Designing a nanobody against the bacterial ribonuclease VapC

The target is VapC: MTIYAESSAVLAWLLGEEAGSRVRDALGKAELVVSSDLTLVECDRVLTRGIVLGEFEEAAAADRRAHLNAAAAHWHLLRMSADVVDRARGRFPAEPIRTLDAIHLASALVARSAVAGLELLSLDERVRRAGKALGFRLQPA

The starting nanobody, numbered sequentially along its chain: QLQLVESGGGLVQAGGSMRLSCAASRNVDQYVMGWHRQAPGKQRELVAKILGRLIEYADSVKGRFTISRDNTKNTVYLQMNSLKVEDTAVYYCAAIDLNTAKTYWGQGTQVTVSS

Computed backbone of the complex, before any changes:
Amino acid sequence: MTIYAESSAVLAWLLGEEAGSRVRDALGKAELVVSSDLTLVECDRVLTRGIVLGEFEEAAAADRRAHLNAAAAHWHLLRMSADVVDRARGRFPAEPIRTLDAIHLASALVARSAVAGLELLSLDERVRRAGKALGFRLQPA
Amino acid sequence: QLQLVESGGGLVQAGGSMRLSCAASRNVDQYVMGWHRQAPGKQRELVAKILGRLIEYADSVKGRFTISRDNTKNTVYLQMNSLKVEDTAVYYCAAIDLNTAKTYWGQGTQVTVSS
Repeated sequence: MTIYAESSAVLAWLLGEEAGSRVRDALGKAELVVSSDLTLVECDRVLTRGIVLGEFEEAAAADRRAHLNAAAAHWHLLRMSADVVDRARGRFPAEPIRTLDAIHLASALVARSAVAGLELLSLDERVRRAGKALGFRLQPA
Repeated sequence: QLQLVESGGGLVQAGGSMRLSCAASRNVDQYVMGWHRQAPGKQRELVAKILGRLIEYADSVKGRFTISRDNTKNTVYLQMNSLKVEDTAVYYCAAIDLNTAKTYWGQGTQVTVSS
């Protein structure tokens, strides 16, 4: 199984959210995990916000960041290449979508051109709807 | 502009072994690396490909060939064991850029398996 891991799923796994166990299962089964450089940024922004809002201690955030870094060392993180940017500026099936959703969907499309059968791992309903309309098999199902 | 240079080809007896190398001109972590081959009068065919833990082989070489890589040397290898006359071909290194889907090819190295 090959997957593009979109940030909603990575965050659910990282933060131990209820749906995170299904994400962990998909990540564990995958032979290849692709994501974006922006995924790490998004995760760190959420961890920072959680510290500031008192949702968890700095030590807990540091531990989660270490887990993210250890996992991501085995992932393939796409840059915001010209091809990704050009596609993200275009329209998607489930408009309107957010800027970061468009970047993830564009990254997944470019990656699928190189990796046949790439599936979309996302918990965000807008991303999932657009991804399904773009022909991605969804994870979790 | 990624450049790929194959080496290690030559003449080998059937049942023998040979190792091909593909040196890339830069880091290839973000490329689907692979080996293709073209026998005389036939179409070029995939032999093996590798990206991270994803490894795939053509059915005709499974159990006999092993693809691997050394990221510190930007090099991809094809270990060919139990060689058959049917494995005689020009072997090409290929790289597909994960960020653009563009494919780069080496110039090829001849492998000849004699009976």

All structures and effects here are computed rather than measured, with each effect drawn from a comparison of predicted interfaces.

Q: With the starting nanobody as the template, meaning the best design so far, what does Q30→N + N99→D + A101→G do?

A: The predicted effect is strongly negative. In the template, binder Q30 hydrogen-bonds to the backbone of target L77, binder N99 bonds to target R79 and S81, and binder A101 rests against target S113. The candidate cannot be placed reliably on the target, so its contacts cannot show which substitution is responsible.

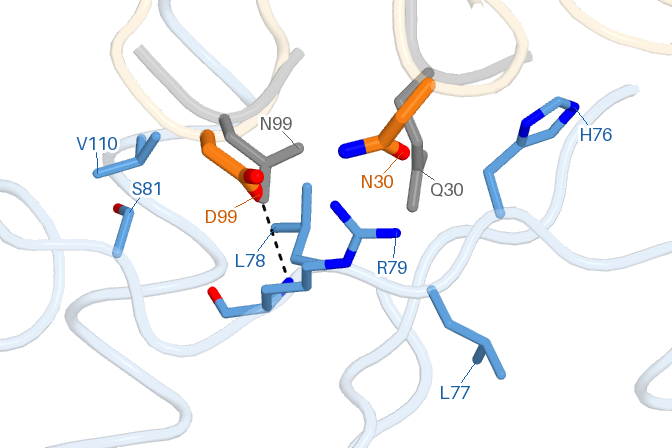
N99→D and Q30→N are shown near target H76, L77, R79 and S81, with old side chains gray, new ones orange and target residues blue. Here and below, any dashes link polar atoms that lie close in one sampled model; the description keeps to bonds found in a majority of the models.

Q: What about Q30→N alone?

A: This brings a large predicted gain, and the candidate becomes the template. Binder N30, in CDR1, keeps the bond to the backbone of target L77 and adds a hydrogen bond and packing with target H76. The amide, one carbon shorter, seems better placed to reach both partners. Elsewhere, binder N99 gains packing with target S81, while binder L98 loses it with target A111.

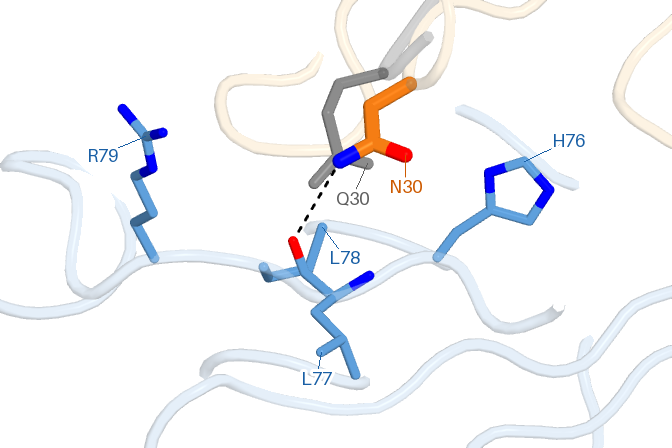
Q30→N is shown with target H76, L77, L78 and R79.

Q: How does N30→Q + L54→Y + L98→I compare?

A: It gives a large predicted loss. Binder Q30 only grazes target H76, and binder I98 trades leucine's packing against target H76 and L78 for glancing contacts. Binder Y54 does reach further, to target V115 and the backbone of A116. Undoing the earlier gain probably contributes, though the substitutions are not separated here.

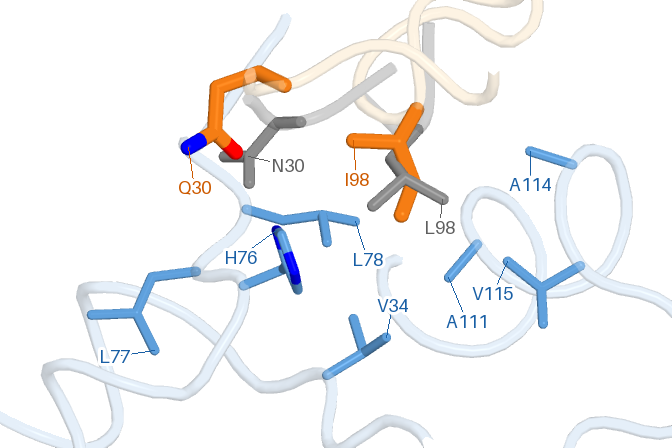
L98→I and N30→Q are shown with target H76, L77, L78 and A114.

Q: What happens with L54→K?

A: The predicted effect is strongly negative. Binder L54, in CDR2, lies against target T2 and L32, both in strands. Lysine replaces that packing with a hydrogen bond to target T2, which suggests that nonpolar contact is worth more here than a polar bond.

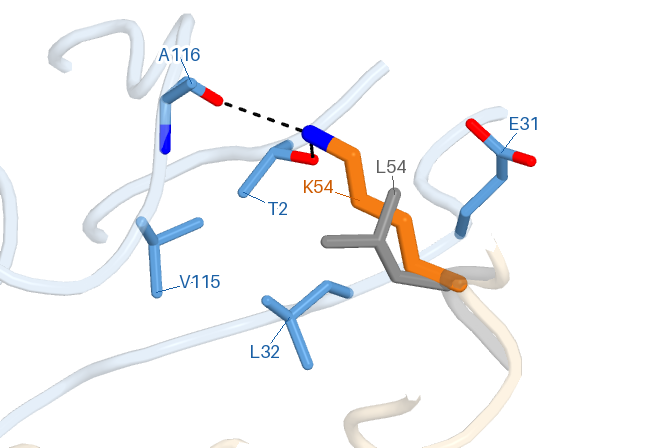
L54→K is shown with target T2, E31 and L32.

Q: How does N30→I + L54→F + I96→F fare?

A: The result is a large predicted loss, with no dependable placement on the target. Isoleucine cannot make the side-chain hydrogen bonds of binder N30. The phenylalanines add bulk where binder L54 meets target T2 and L32 and where binder I96 meets target A114. Any of these could matter.

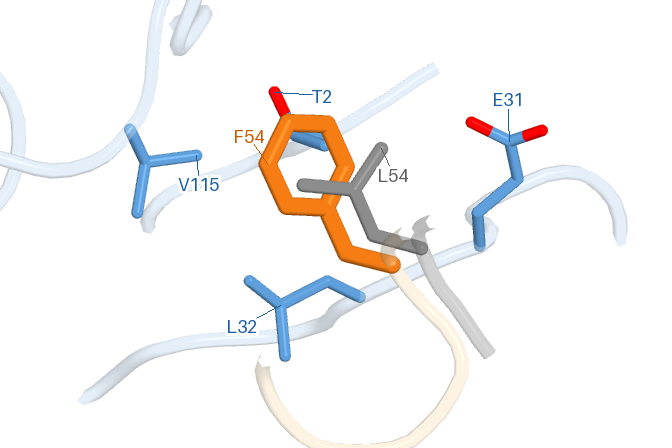
L54→F is shown with target T2, L32 and V115.

Q: What follows from V28→T + L54→Y + I96→T?

A: The predicted effect is negative. Binder position 28 has no lasting contact with either side chain. Binder Y54 adds target V115 to leucine's contacts, but binder T96 only brushes target A114, and packing with target H76, S81 and D83 falls away elsewhere. That wider loosening may outweigh what tyrosine adds.

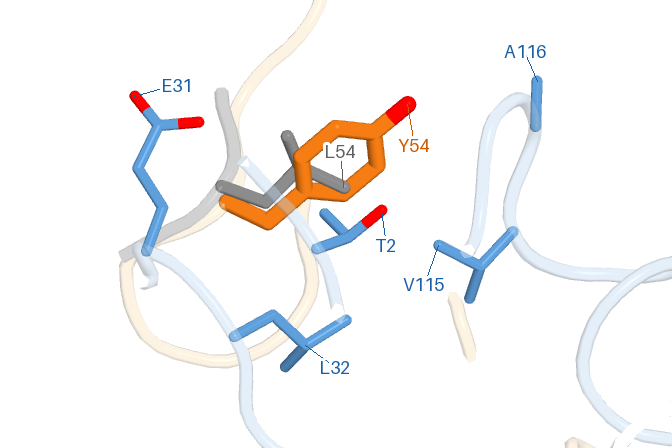
L54→Y is shown with target T2, L32 and V115.

Q: What does N99→L do?

A: It produces a large predicted loss. Binder N99, in CDR3, lies along target L78, R79 and S81, hydrogen-bonding to the latter two. With leucine, the complex has no reliable arrangement. Since the two side chains are similar in size, the missing polar group is a likely cause.

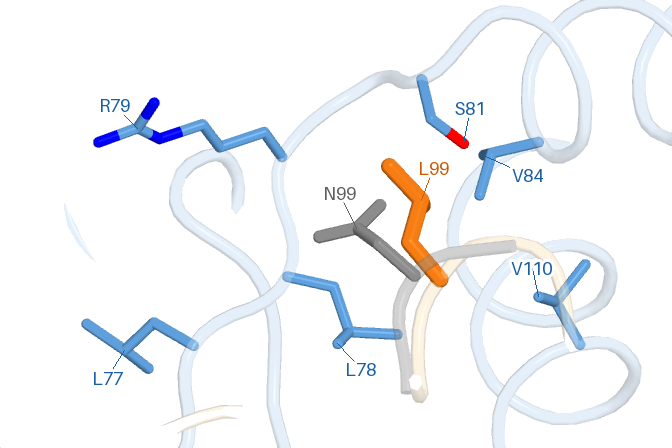
N99→L is laid onto the template's pose beside target L78, R79 and S81.

Q: What comes of I96→T + D97→S + A101→G?

A: The predicted effect is positive, and this candidate becomes the template, with N30 retained. Binder T96 sits against target A114 as isoleucine does. Binder position 97 still just skims target A114, and position 101 still skims target V110 and S113. These unchanged contacts do not explain the gain, and no single substitution can take the credit.

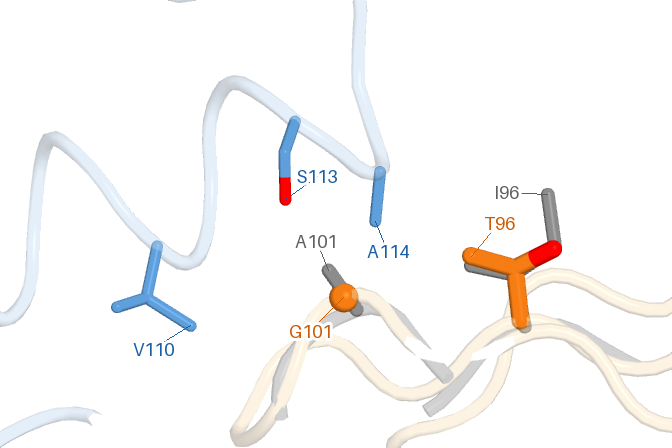
A101→G and I96→T are shown with target V110, S113 and A114.

Q: How does R53→K + N99→E + T100→H compare?

A: The predicted effect is about neutral, so the template stays. Binder K53, like arginine, hardly reaches target E31. Binder E99 keeps the hydrogen bonds to target R79 and S81, and binder H100 rests against target D83 as threonine does. Preserving these contacts plausibly preserves the outcome.

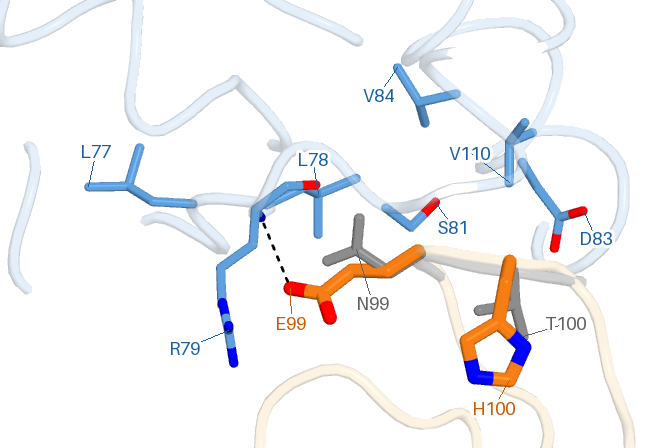
N99→E and T100→H are shown with target R79, S81 and D83.

Q: And N99→E by itself?

A: The prediction is essentially unchanged, and N99 stays in the template. Glutamate keeps the contact with target L78 and both hydrogen bonds, shifts some packing from target S81 to R79, and forms a salt bridge with R79. The charge pair brings no evident advantage, perhaps because it comes at the cost of shedding water.

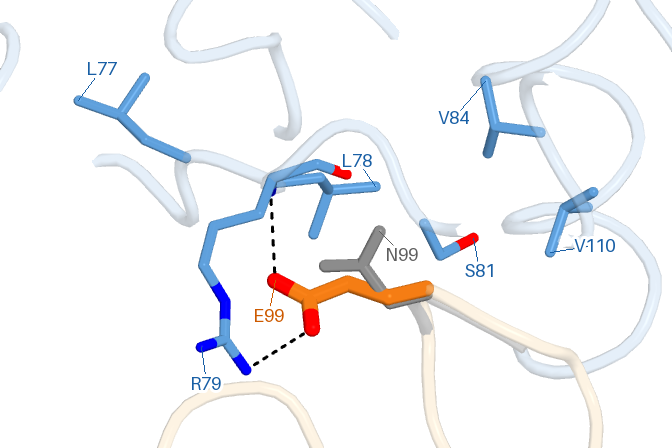
N99→E is shown with target L78, R79 and S81.

Q: What happens with L54→Y + T96→K + L98→I?

A: A large predicted loss results. Binder Y54 adds contact with target L32 and V115, and binder K96 adds a bond to the backbone of target S113. Binder I98 keeps target L78 but exchanges H76 and A111 for A114. Isoleucine branches closer to the backbone and may fit this patch poorly, although its effect is not isolated.

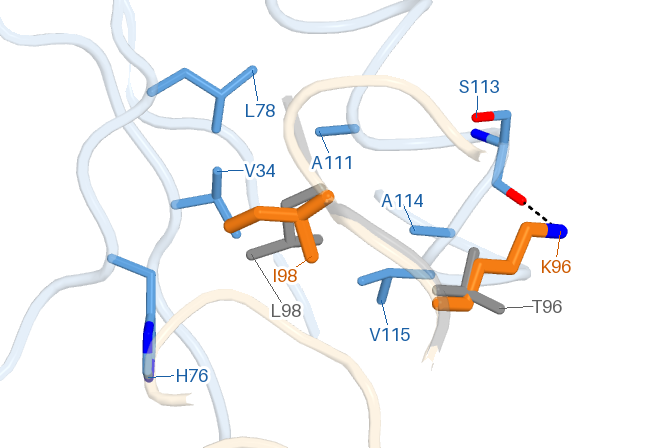
L98→I and T96→K are shown with target H76, L78, S113 and A114.

Q: What does G101→K do?

A: The predicted effect is strongly negative. Binder G101 makes only faint contact with target V110 and S113, on a helix, and the lysine candidate has no trustworthy placement. A long, charged side chain may crowd that helix or disturb the shape of CDR3.

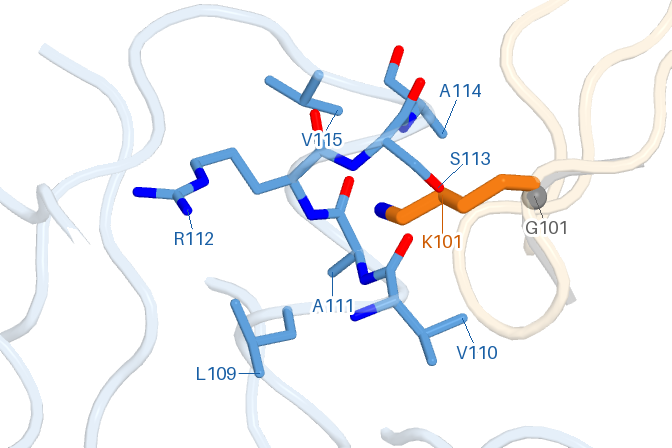
G101→K is laid onto the template's pose beside target V110, R112 and S113.

Q: How does L54→Q fare?

A: It gives a predicted loss. Glutamine hydrogen-bonds to target T2 in place of leucine's packing, while binder L98 picks up target V115. As with lysine, a polar bond appears to be a poor exchange for nonpolar contact at this position.

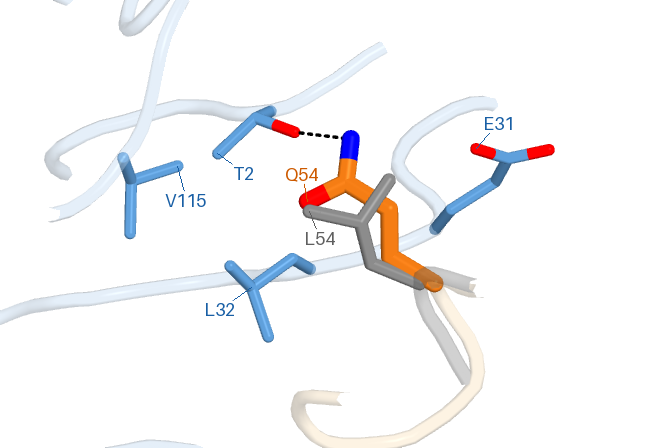
L54→Q is shown with target T2, L32 and V115.

Q: What about G101→P?

A: The predicted loss is large. Glycine lies lightly against target V110 and S113, whereas the proline candidate's position is too uncertain for contacts to be read. Proline restricts the backbone and removes its amide hydrogen, so it may prevent a loop shape that glycine and alanine both allow.

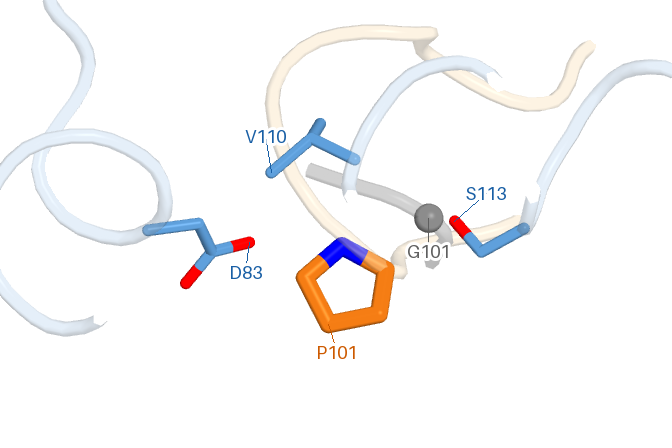
G101→P is shown with target D83, V110 and S113.

Q: What follows from N30→I + L51→I + N99→D?

A: The predicted effect is strongly negative. Binder I30 touches target L78 but gives up the bonds to target H76 and L77. Binder I51 keeps target L32 and loses H76, which binder L98 also loses. Binder D99 lacks the bond to the backbone of target R79. Weakened contact along this whole stretch probably explains the loss, without singling out one substitution.

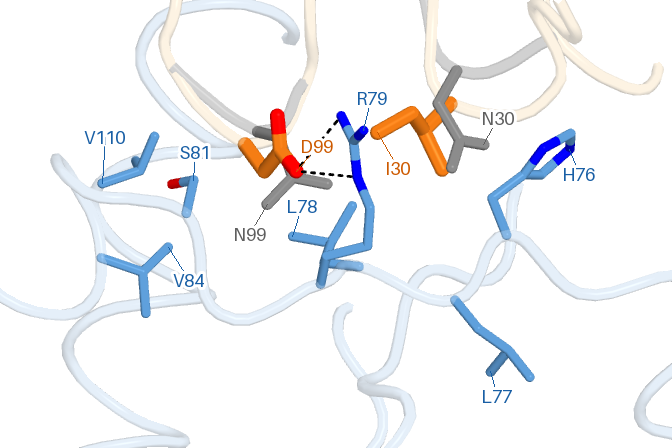
N99→D and N30→I are shown with target H76, L77, L78 and R79.

The best design overall carries Q30→N + I96→T + D97→S + A101→G. It shows a large predicted gain over the start, and its interface is modelled with moderate confidence.

Its sequence is: QLQLVESGGGLVQAGGSMRLSCAASRNVDNYVMGWHRQAPGKQRELVAKILGRLIEYADSVKGRFTISRDNTKNTVYLQMNSLKVEDTAVYYCAATSLNTGKTYWGQGTQVTVSS

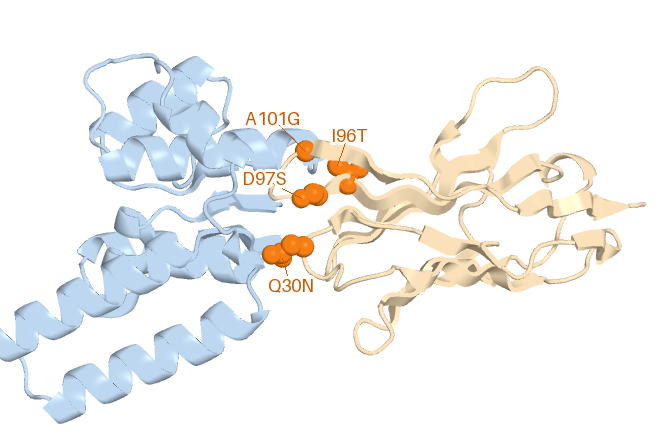
The whole final complex is shown with the target pale blue, the binder pale orange and the side chains that differ from the start as orange spheres.

The predictions favor a binder that follows the target from H76 to S81 with well-placed polar groups. The clearest preference is asparagine at binder position 30, bonding to target H76 and the backbone of L77, beside a backbone bond from binder D29 to target H76. Binder position 99 suits asparagine or glutamate, both of which reach the backbone of target R79.

Around these bonds, the favored design keeps leucine at binder positions 51, 54 and 98, together covering target T2, L32, H76, L78 and A111. Binder V32 and T96 meet target A114, and binder T100 meets target D83. The small CDR3 residues T96, S97 and G101 are favored as a set.

In the binder, the predictions argue against lysine or glutamine at 54, leucine at 99, and lysine or proline at 101. Aromatic residues at 54, isoleucine at 30 or 98, and aspartate at 99 appear only in losing combinations, so the case against them is less certain. An added hydrogen bond or salt bridge does not by itself bring a predicted gain, especially when it displaces existing packing.